Mutations in an antibody Fv against a bacterial Ig-like domain

The target is a bacterial Ig-like domain-containing protein from Bacilli.

Target sequence: MTVKESSISTTGLTVIFENNSDEQGVYSEDFLLEEEVEGNWYEVPTIVDEYGFAEPGYELPPSKTEEFTVDWESLYGNLDSGNYRIIKSMANVREPGDYDDYYLAAQFTIE

Starting Fv, with the heavy chain (HC) and light chain (LC) each numbered sequentially: VH: QVQLQQSGPELEKPGASVKISCKASGYTSIFDYMNWVKQSHGKSLEWIGLIDTNRGLTSYNQKFRGKATLTVDKSSSTAYMDLLSLTSEDSAVYFCARSQPIFGMFEYWGSGTPVTVSS VL: DIELTQSPAIMSASPGEKVTMTCSASSSVSYLHWYQQKSGTSPKRWIYDASTLASGVPGRFSGSGSGNSYSLTISSVEAEDDATYYCQQTSSSPYTFGSGTKVEIK

The two are predicted to dock like this:
Amino acid sequence: MTVKESSISTTGLTVIFENNSDEQGVYSEDFLLEEEVEGNWYEVPTIVDEYGFAEPGYELPPSKTEEFTVDWESLYGNLDSGNYRIIKSMANVREPGDYDDYYLAAQFTIE
Amino acid sequence: QVQLQQSGPELEKPGASVKISCKASGYTSIFDYMNWVKQSHGKSLEWIGLIDTNRGLTSYNQKFRGKATLTVDKSSSTAYMDLLSLTSEDSAVYFCARSQPIFGMFEYWGSGTPVTVSS
Amino acid sequence: DIELTQSPAIMSASPGEKVTMTCSASSSVSYLHWYQQKSGTSPKRWIYDASTLASGVPGRFSGSGSGNSYSLTISSVEAEDDATYYCQQTSSSPYTFGSGTKVEIK
């Protein structure tokens, strides 16, 4: 997963997923933001106490590249200048009864 | 191995409140949701809501707003549900169930906490 | 709210018989799951995303369907399959469950 540099704003960005495997990928709208402060990663605080992610599964077929646009304004507001990363969950579906989750991260900077 | 340990049976009076706990062990995850489910006498299951155990964000079934309050203590890996203003209709077994964001399936279930509201 | 209607409510079967139960949604859903619950216990993950068996589920179980019509089939029932099976949708809040199909093995 990488960040589309031209898409970076204080309220969102677009990520690029590339599936170089022979397994079906699936991801959701859910995401996390972390900020790097003095070499350590900290969760960006939310500005609300309640939030529901829409949880449709988006497919990432084998050998495909997909884009996904994230708008975090309602959850995190406008980000200050700093170094950040966005984290998303991905599932690989191998066989009936067999999948596992893993996390994808991509760094970006707000100037 | 993930395990969810719930607090024991509760017997309460109408109008009282009860706090049910659900302690998780076996792993931590960045994307982790604790769901709460009501089951009345072996009948259909009702989803009460969920809490993001990392960020503390909640989402409620509208039917249970004002009845249930979901909280989490990260330091003890324990989720809580408060049931307020109990009536006989609140008598049920209450489950916690852990889900992931991708499919939303409830992968791990607690043993259940019976709540009985006496008349 | 999406209503899930399960049929039949109760069925009996002898070991070796094929059993099929249905789950109908009041509107189309993207995610439908099945749970097994034995008397006096909590539900267990069984089938997710309509057709994918959870780890440890015997191969005699299968799930199928899409949109608003789903089914769970046991190709040759065994005594240990005596349980109630619930469908669940996680496509739309609030998440909802069917009323269950109780399978009694004779």

Nothing here is measured; every structure and every effect on binding is a prediction.

1. HC F31V changes a CDR-H1 phenylalanine that rests against target Asp30, Phe31, Leu32, Ile87, Lys88, Ser89 and Tyr103. Against the target, this mutant is predicted to perform far worse than the running best, here the starting design. It cannot be placed on the target with confidence, so its contacts are unknown. Valine is probably too small to cover the same surface, and Phe31 stays.

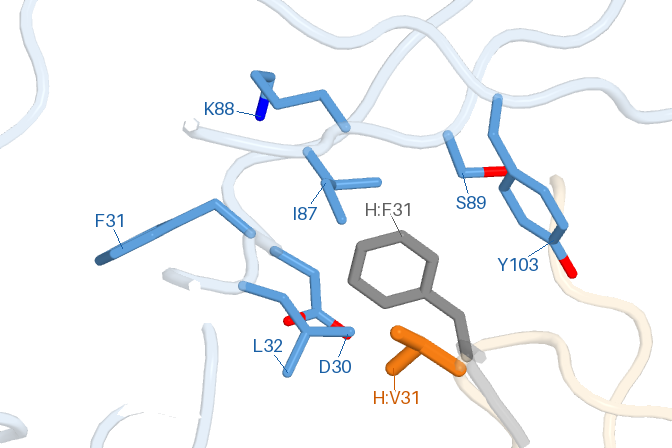
HC F31V is overlaid on the earlier pose near target Asp30, Phe31, Leu32 and Ser89, with the old side chain gray, the new one orange and target residues blue. These views use one predicted model apiece and draw its polar contacts as dashes; the description keeps to bonds found in a majority of the models.

2. LC A54I replaces a CDR-L2 alanine that only grazes target Gly97. The mutant's predicted affinity rises above that of the running best, and the mutation is kept. Ile54 lies against target Pro96, and HC Glu107 gains contacts with Pro96 and Gly97, while HC Phe31 loses target Ile87 and Tyr103. The larger side chain may help seat this target loop, though the benefit could also come from the wider rearrangement.

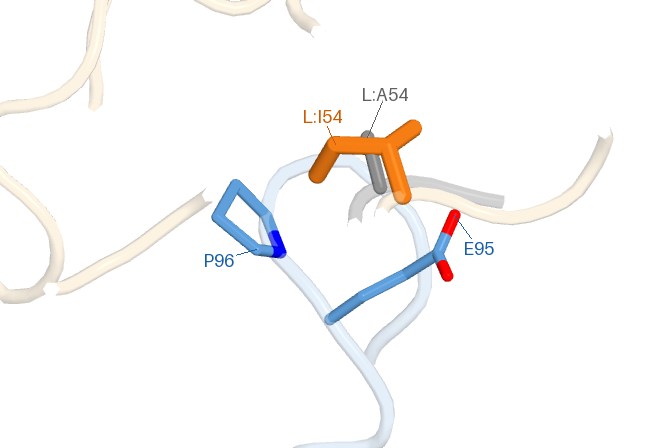
LC A54I is shown beside target Glu95 and Pro96, with the old binder overlaid on the new pose.

3. LC Y95H alters a CDR-L3 tyrosine that touches and hydrogen-bonds to target Glu55. Should the binder carry it, affinity is expected to hold about steady. His95 makes no lasting target contact, but HC Arg55 gains a salt bridge with target Asp30. Either the tyrosine's bond contributes little or shifts elsewhere offset its loss. The running best keeps Tyr95.

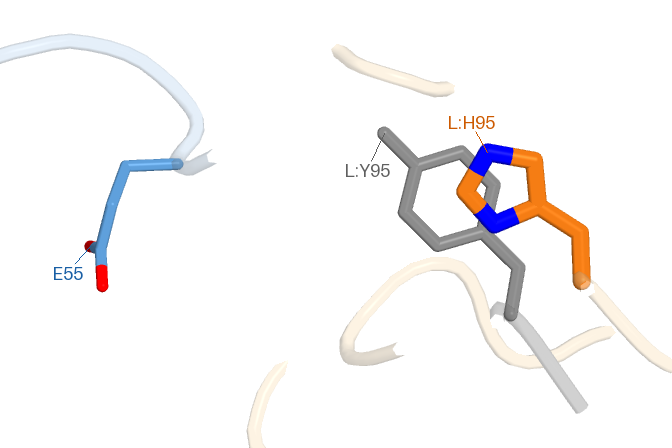
LC Y95H is shown with target Glu55.

4. HC L57M changes a CDR-H2 leucine that nestles against target Thr46, Val48, Asp49 and Phe53. Think of it as a predicted downgrade to binding. Met57 trades those neighbors for target Tyr51, and LC Tyr95 loses its hold on target Glu55. Branched leucine seems to fit this loop better than an equally greasy but more flexible chain, and it remains.

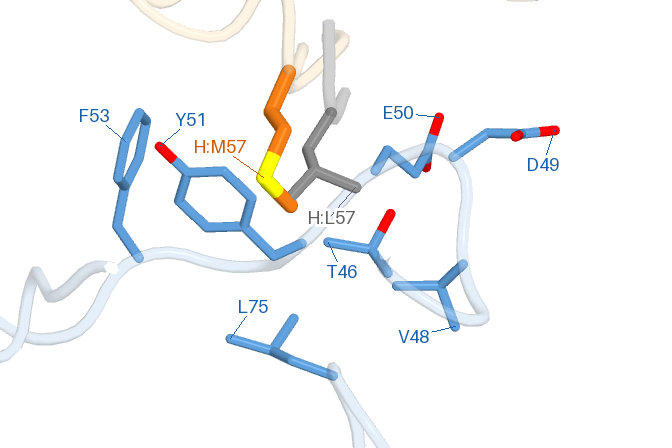
HC L57M is shown among target Thr46, Val48, Asp49, Tyr51 and Phe53.

5. LC Y31S removes a CDR-L1 ring that lies on target Pro56 and hydrogen-bonds to the backbone of Gly57. In the model, this form performs on a par with the running best. Ser31 only brushes Pro56, while HC Phe31 regains target Tyr103 and HC Arg55 pairs with target Asp30. The ring appears dispensable, perhaps because the heavy chain compensates, but the mutation is not adopted.

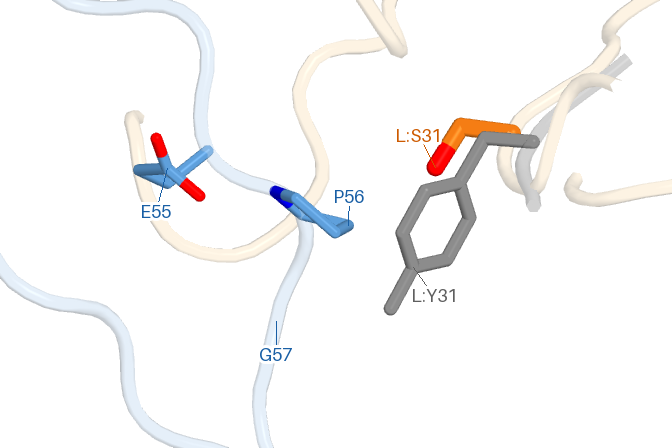
LC Y31S is shown next to target Glu55, Pro56 and Gly57.

6. HC Q100L replaces a CDR-H3 glutamine that both leans on and hydrogen-bonds to target Tyr99. The mutant's computed affinity sinks below that of the running best. Leu100 still touches Tyr99 but cannot form the bond, and HC Tyr108 loses contact with target Gly97. This suggests that the position needs a polar group as well as bulk. Gln100 stays.

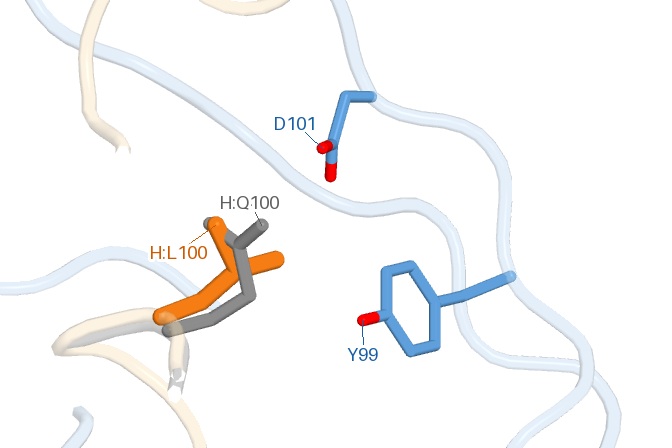
HC Q100L is shown with target Tyr99 and Asp101.

7. HC Y33R changes a CDR-H1 tyrosine that hydrogen-bonds to target Asp30 and sits against target Phe53. With this mutation, affinity for the target is predicted to rise, and the mutant becomes the running best. Arg33 keeps the Phe53 contact and forms salt bridges with target Asp30 and Glu55, while HC Asn54 gains a hydrogen bond to target Glu43. Arginine likely suits the site because its positive tip complements the acidic loops and its long chain can still lie against a ring.

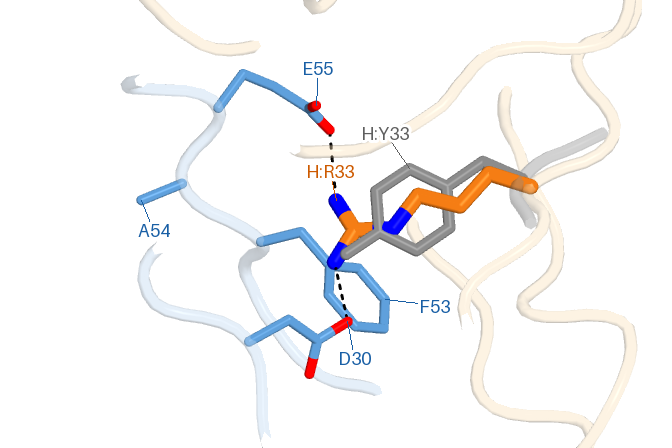
HC Y33R is shown with target Asp30, Phe53, Ala54 and Glu55.

8. HC I102M replaces a CDR-H3 isoleucine in contact with target Val26 and Tyr27. Think of it as a neutral mutation for predicted binding. Met102 keeps Val26 and touches target Ala91 in place of Tyr27, and LC Arg45 gains a salt bridge with target Glu95. Exchanging aliphatic side chains of similar size probably buries a similar surface. Ile102 is retained.

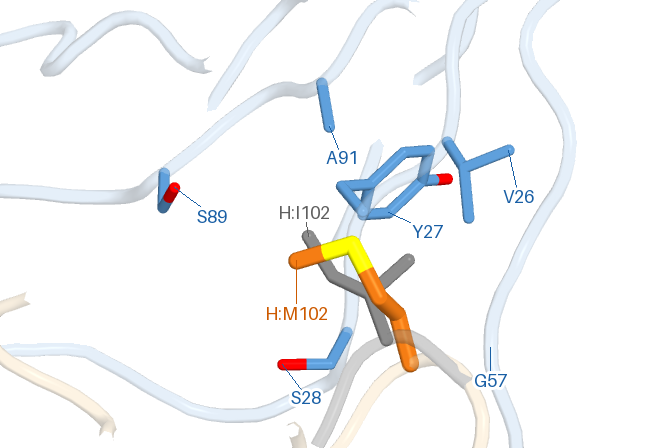
HC I102M is shown near target Val26, Tyr27 and Ala91.

9. HC D52E lengthens an acidic CDR-H2 side chain that touches target Phe53. Against the target, this form is predicted to outperform the running best, and it is carried forward. Glu52 still meets Phe53 and now lies near target Asp30, a like-charge pairing that would ordinarily be unfavorable. The contacts do not explain the gain, although the extra methylene may fit the ring better.

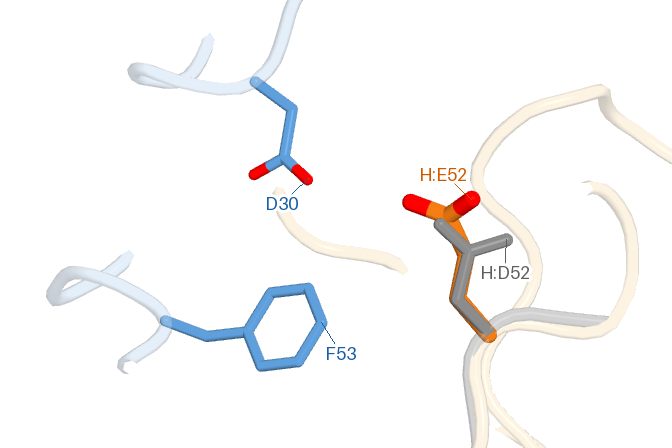
HC D52E is shown with target Asp30 and Phe53.

10. HC F31Y adds a hydroxyl to the CDR-H1 ring, which now rests on target Asp30, Phe31, Leu32, Lys88 and Ser89. Modelled affinity falls below that of the running best. Tyr31 hydrogen-bonds to the backbone of target Phe31 and Ile87 but loses Lys88, and HC Leu57 parts from target Leu75. The new bonds may not repay the cost of accommodating a hydroxyl and stripping it of water. Together with the valine mutant, this points to a site that suits a plain aromatic ring, and phenylalanine stays.

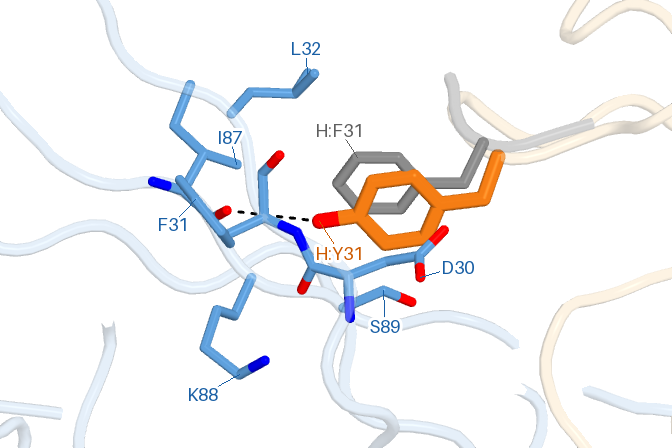
HC F31Y is shown among target Asp30, Phe31, Leu32, Ile87, Lys88 and Ser89.

11. LC S55F changes a CDR-L2 serine whose backbone hydrogen-bonds to target Glu95. Should the binder carry it, affinity is expected to fall sharply. Phe55 finds no stable partner on the target, HC Gln100 loses target Tyr99, and HC Met105 loses target Pro96. Since phenylalanine has the same backbone groups as serine, its bulk probably pushes this part of the interface out of position. Ser55 remains.

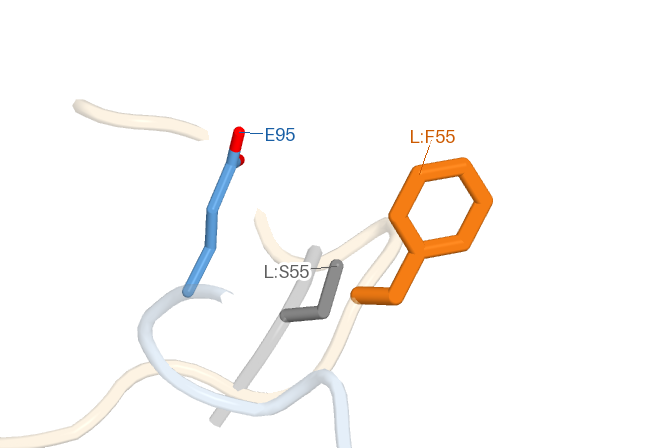
LC S55F is shown with target Glu95.

12. HC Q100H revisits the CDR-H3 glutamine that touches and hydrogen-bonds to target Tyr99. The prediction makes this a neutral mutation for binding. His100 bonds to target Asp101 instead, and HC Ile102 and Phe103 gain target Ala91 as HC Met105 and Glu107 lose target Pro96. Histidine may be tolerated where leucine is not because it still offers a hydrogen bond, even to a different partner. The running best keeps Gln100.

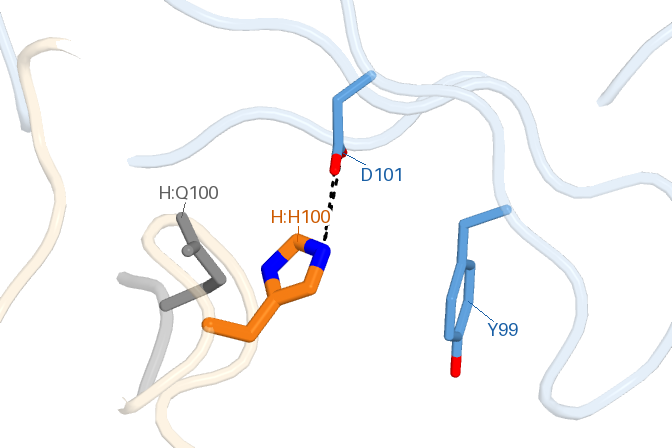
HC Q100H is shown with target Tyr99 and Asp101.

13. LC I54T puts a smaller, polar residue in place of the CDR-L2 isoleucine, which now lies against target Glu95 and Pro96. This form is computed to perform about as well as the running best. Thr54 only skims those residues, so close hydrophobic contact seems not to be essential. Threonine and isoleucine both branch at the beta carbon, unlike the original alanine, and that shape may matter more. Ile54 stays.

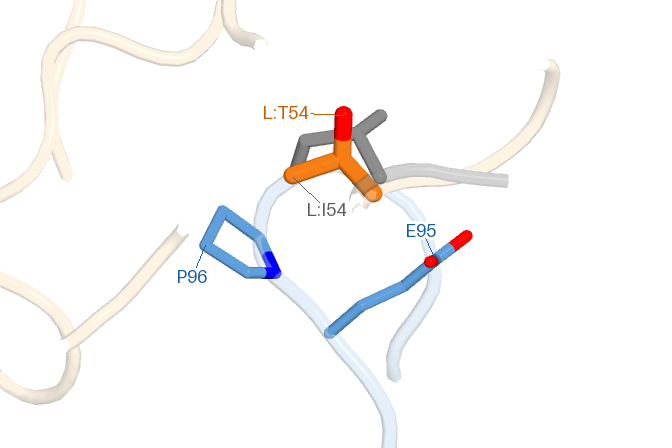
LC I54T is shown beside target Glu95 and Pro96.

14. HC E52T shortens and neutralizes the CDR-H2 glutamate that touches target Phe53 and sits near target Asp30. The mutant's predicted affinity drops below that of the running best. Thr52 keeps Phe53 and removes the like-charge pairing, but HC Phe31, Asn54 and Leu57 lose target Leu32, Glu43 and Val48, respectively. As aspartate also trails glutamate, length may be what counts, possibly by supporting the neighboring binder loops. Glu52 is retained.

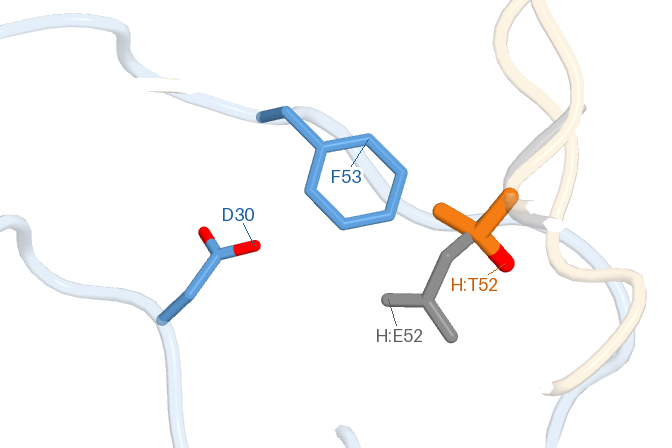
HC E52T is shown with target Asp30 and Phe53.

15. HC R33T replaces the CDR-H1 arginine that forms a salt bridge with target Asp30 and lies against target Phe53. If the binder carries this mutation, its affinity is expected to fall. Thr33 holds no consistent target contact, and HC Ser59 also loses Phe53. Threonine lacks the reach, and both it and the original tyrosine lack the charge, which plausibly explains arginine's advantage over each. Arg33 stays.

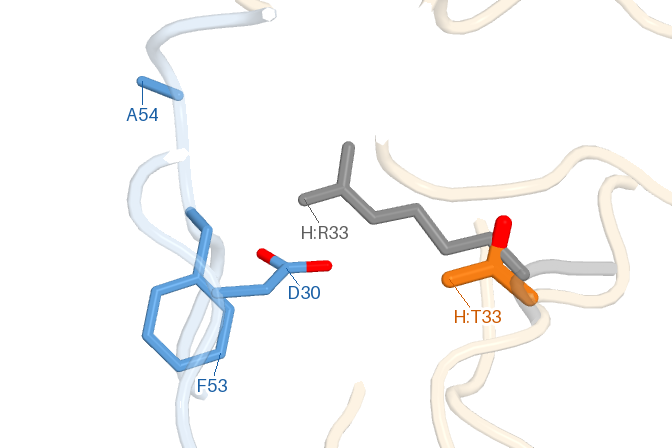
HC R33T is shown with target Asp30, Phe53 and Ala54.

16. HC I102W enlarges the CDR-H3 residue that now touches target Val26, Tyr27 and Ser28. Think of it as an upgrade to predicted binding, and the mutant becomes the running best. Trp102 spreads across target Val26, Ala91, Val93 and Tyr99, while HC Phe31 loses target Lys88. The broad indole ring probably covers this hydrophobic strand surface more fully than isoleucine or methionine can.

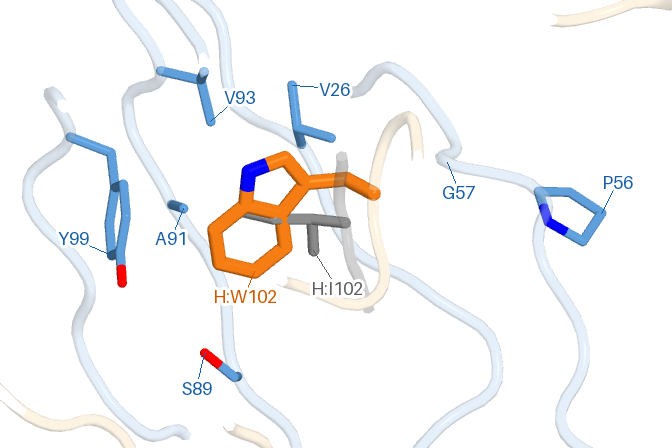
HC I102W is shown among target Val26, Ala91, Val93 and Tyr99.

17. LC Y48K changes a framework tyrosine that hydrogen-bonds to the backbone of target Arg94 and rests on Glu95 and Pro96. Against the target, this form is predicted to perform on a par with the running best. Lys48 makes no persistent contact, even with the acidic Glu95. HC Tyr27 and Ser29 lose their bonds to target Asp101, while HC Ile30, Phe31 and Trp102 gain target Leu32, Lys88 and Ser28, respectively. These shifts may balance out, though the contacts give no clear explanation. Tyr48 remains.

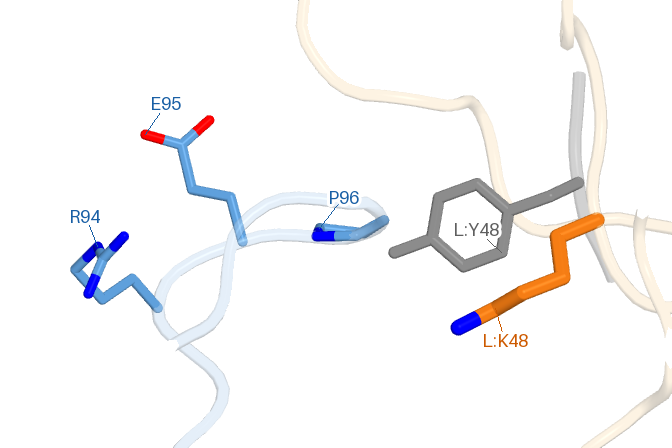
LC Y48K is shown with target Arg94, Glu95 and Pro96.

The best design overall is mutant 16, which combines LC A54I with HC Y33R, D52E and I102W. It is predicted to bind far better than the starting design, and its interface is modelled with confidence.

Final Fv: VH: QVQLQQSGPELEKPGASVKISCKASGYTSIFDRMNWVKQSHGKSLEWIGLIETNRGLTSYNQKFRGKATLTVDKSSSTAYMDLLSLTSEDSAVYFCARSQPWFGMFEYWGSGTPVTVSS VL: DIELTQSPAIMSASPGEKVTMTCSASSSVSYLHWYQQKSGTSPKRWIYDASTLISGVPGRFSGSGSGNSYSLTISSVEAEDDATYYCQQTSSSPYTFGSGTKVEIK

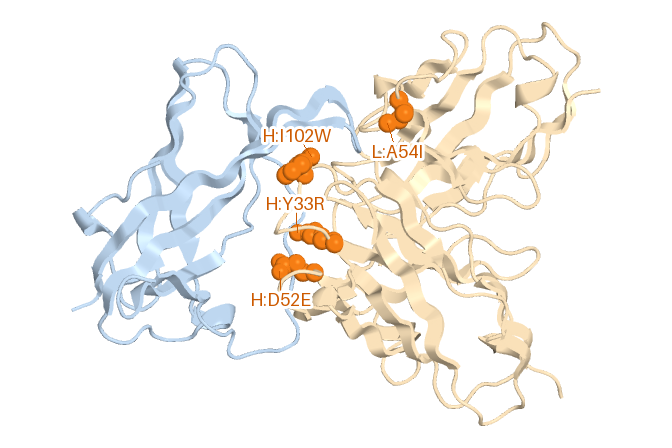
The whole final complex shows the target in pale blue and the binder in pale orange, with side chains that differ from the start as orange spheres.

The predictions favor a binder that holds this target mainly through its heavy chain. They favor phenylalanine at HC 31, against target Asp30 to Leu32 and Ser89, and a long, positive arginine at HC 33, reaching target Asp30 and Phe53. In CDR-H2 they prefer glutamate at HC 52, despite the nearby acid, and branched leucine at HC 57, against the target loop from Thr46 to Phe53. In CDR-H3 they prefer a hydrogen-bonding glutamine or histidine at HC 100 and a large tryptophan at HC 102, over target Val26, Ala91, Val93 and Tyr99. Beside target Glu95 and Pro96, they favor isoleucine or threonine at LC 54 and a small serine at LC 55. The tyrosines at LC 31, 48 and 95 each tolerate the one replacement tried.

The same predictions argue against shrinking HC Phe31 or adding bulk at LC 55 above all. They also disfavor a hydroxyl on the HC 31 ring, short side chains at HC 33 or 52, methionine at HC 57 and a nonpolar leucine at HC 100.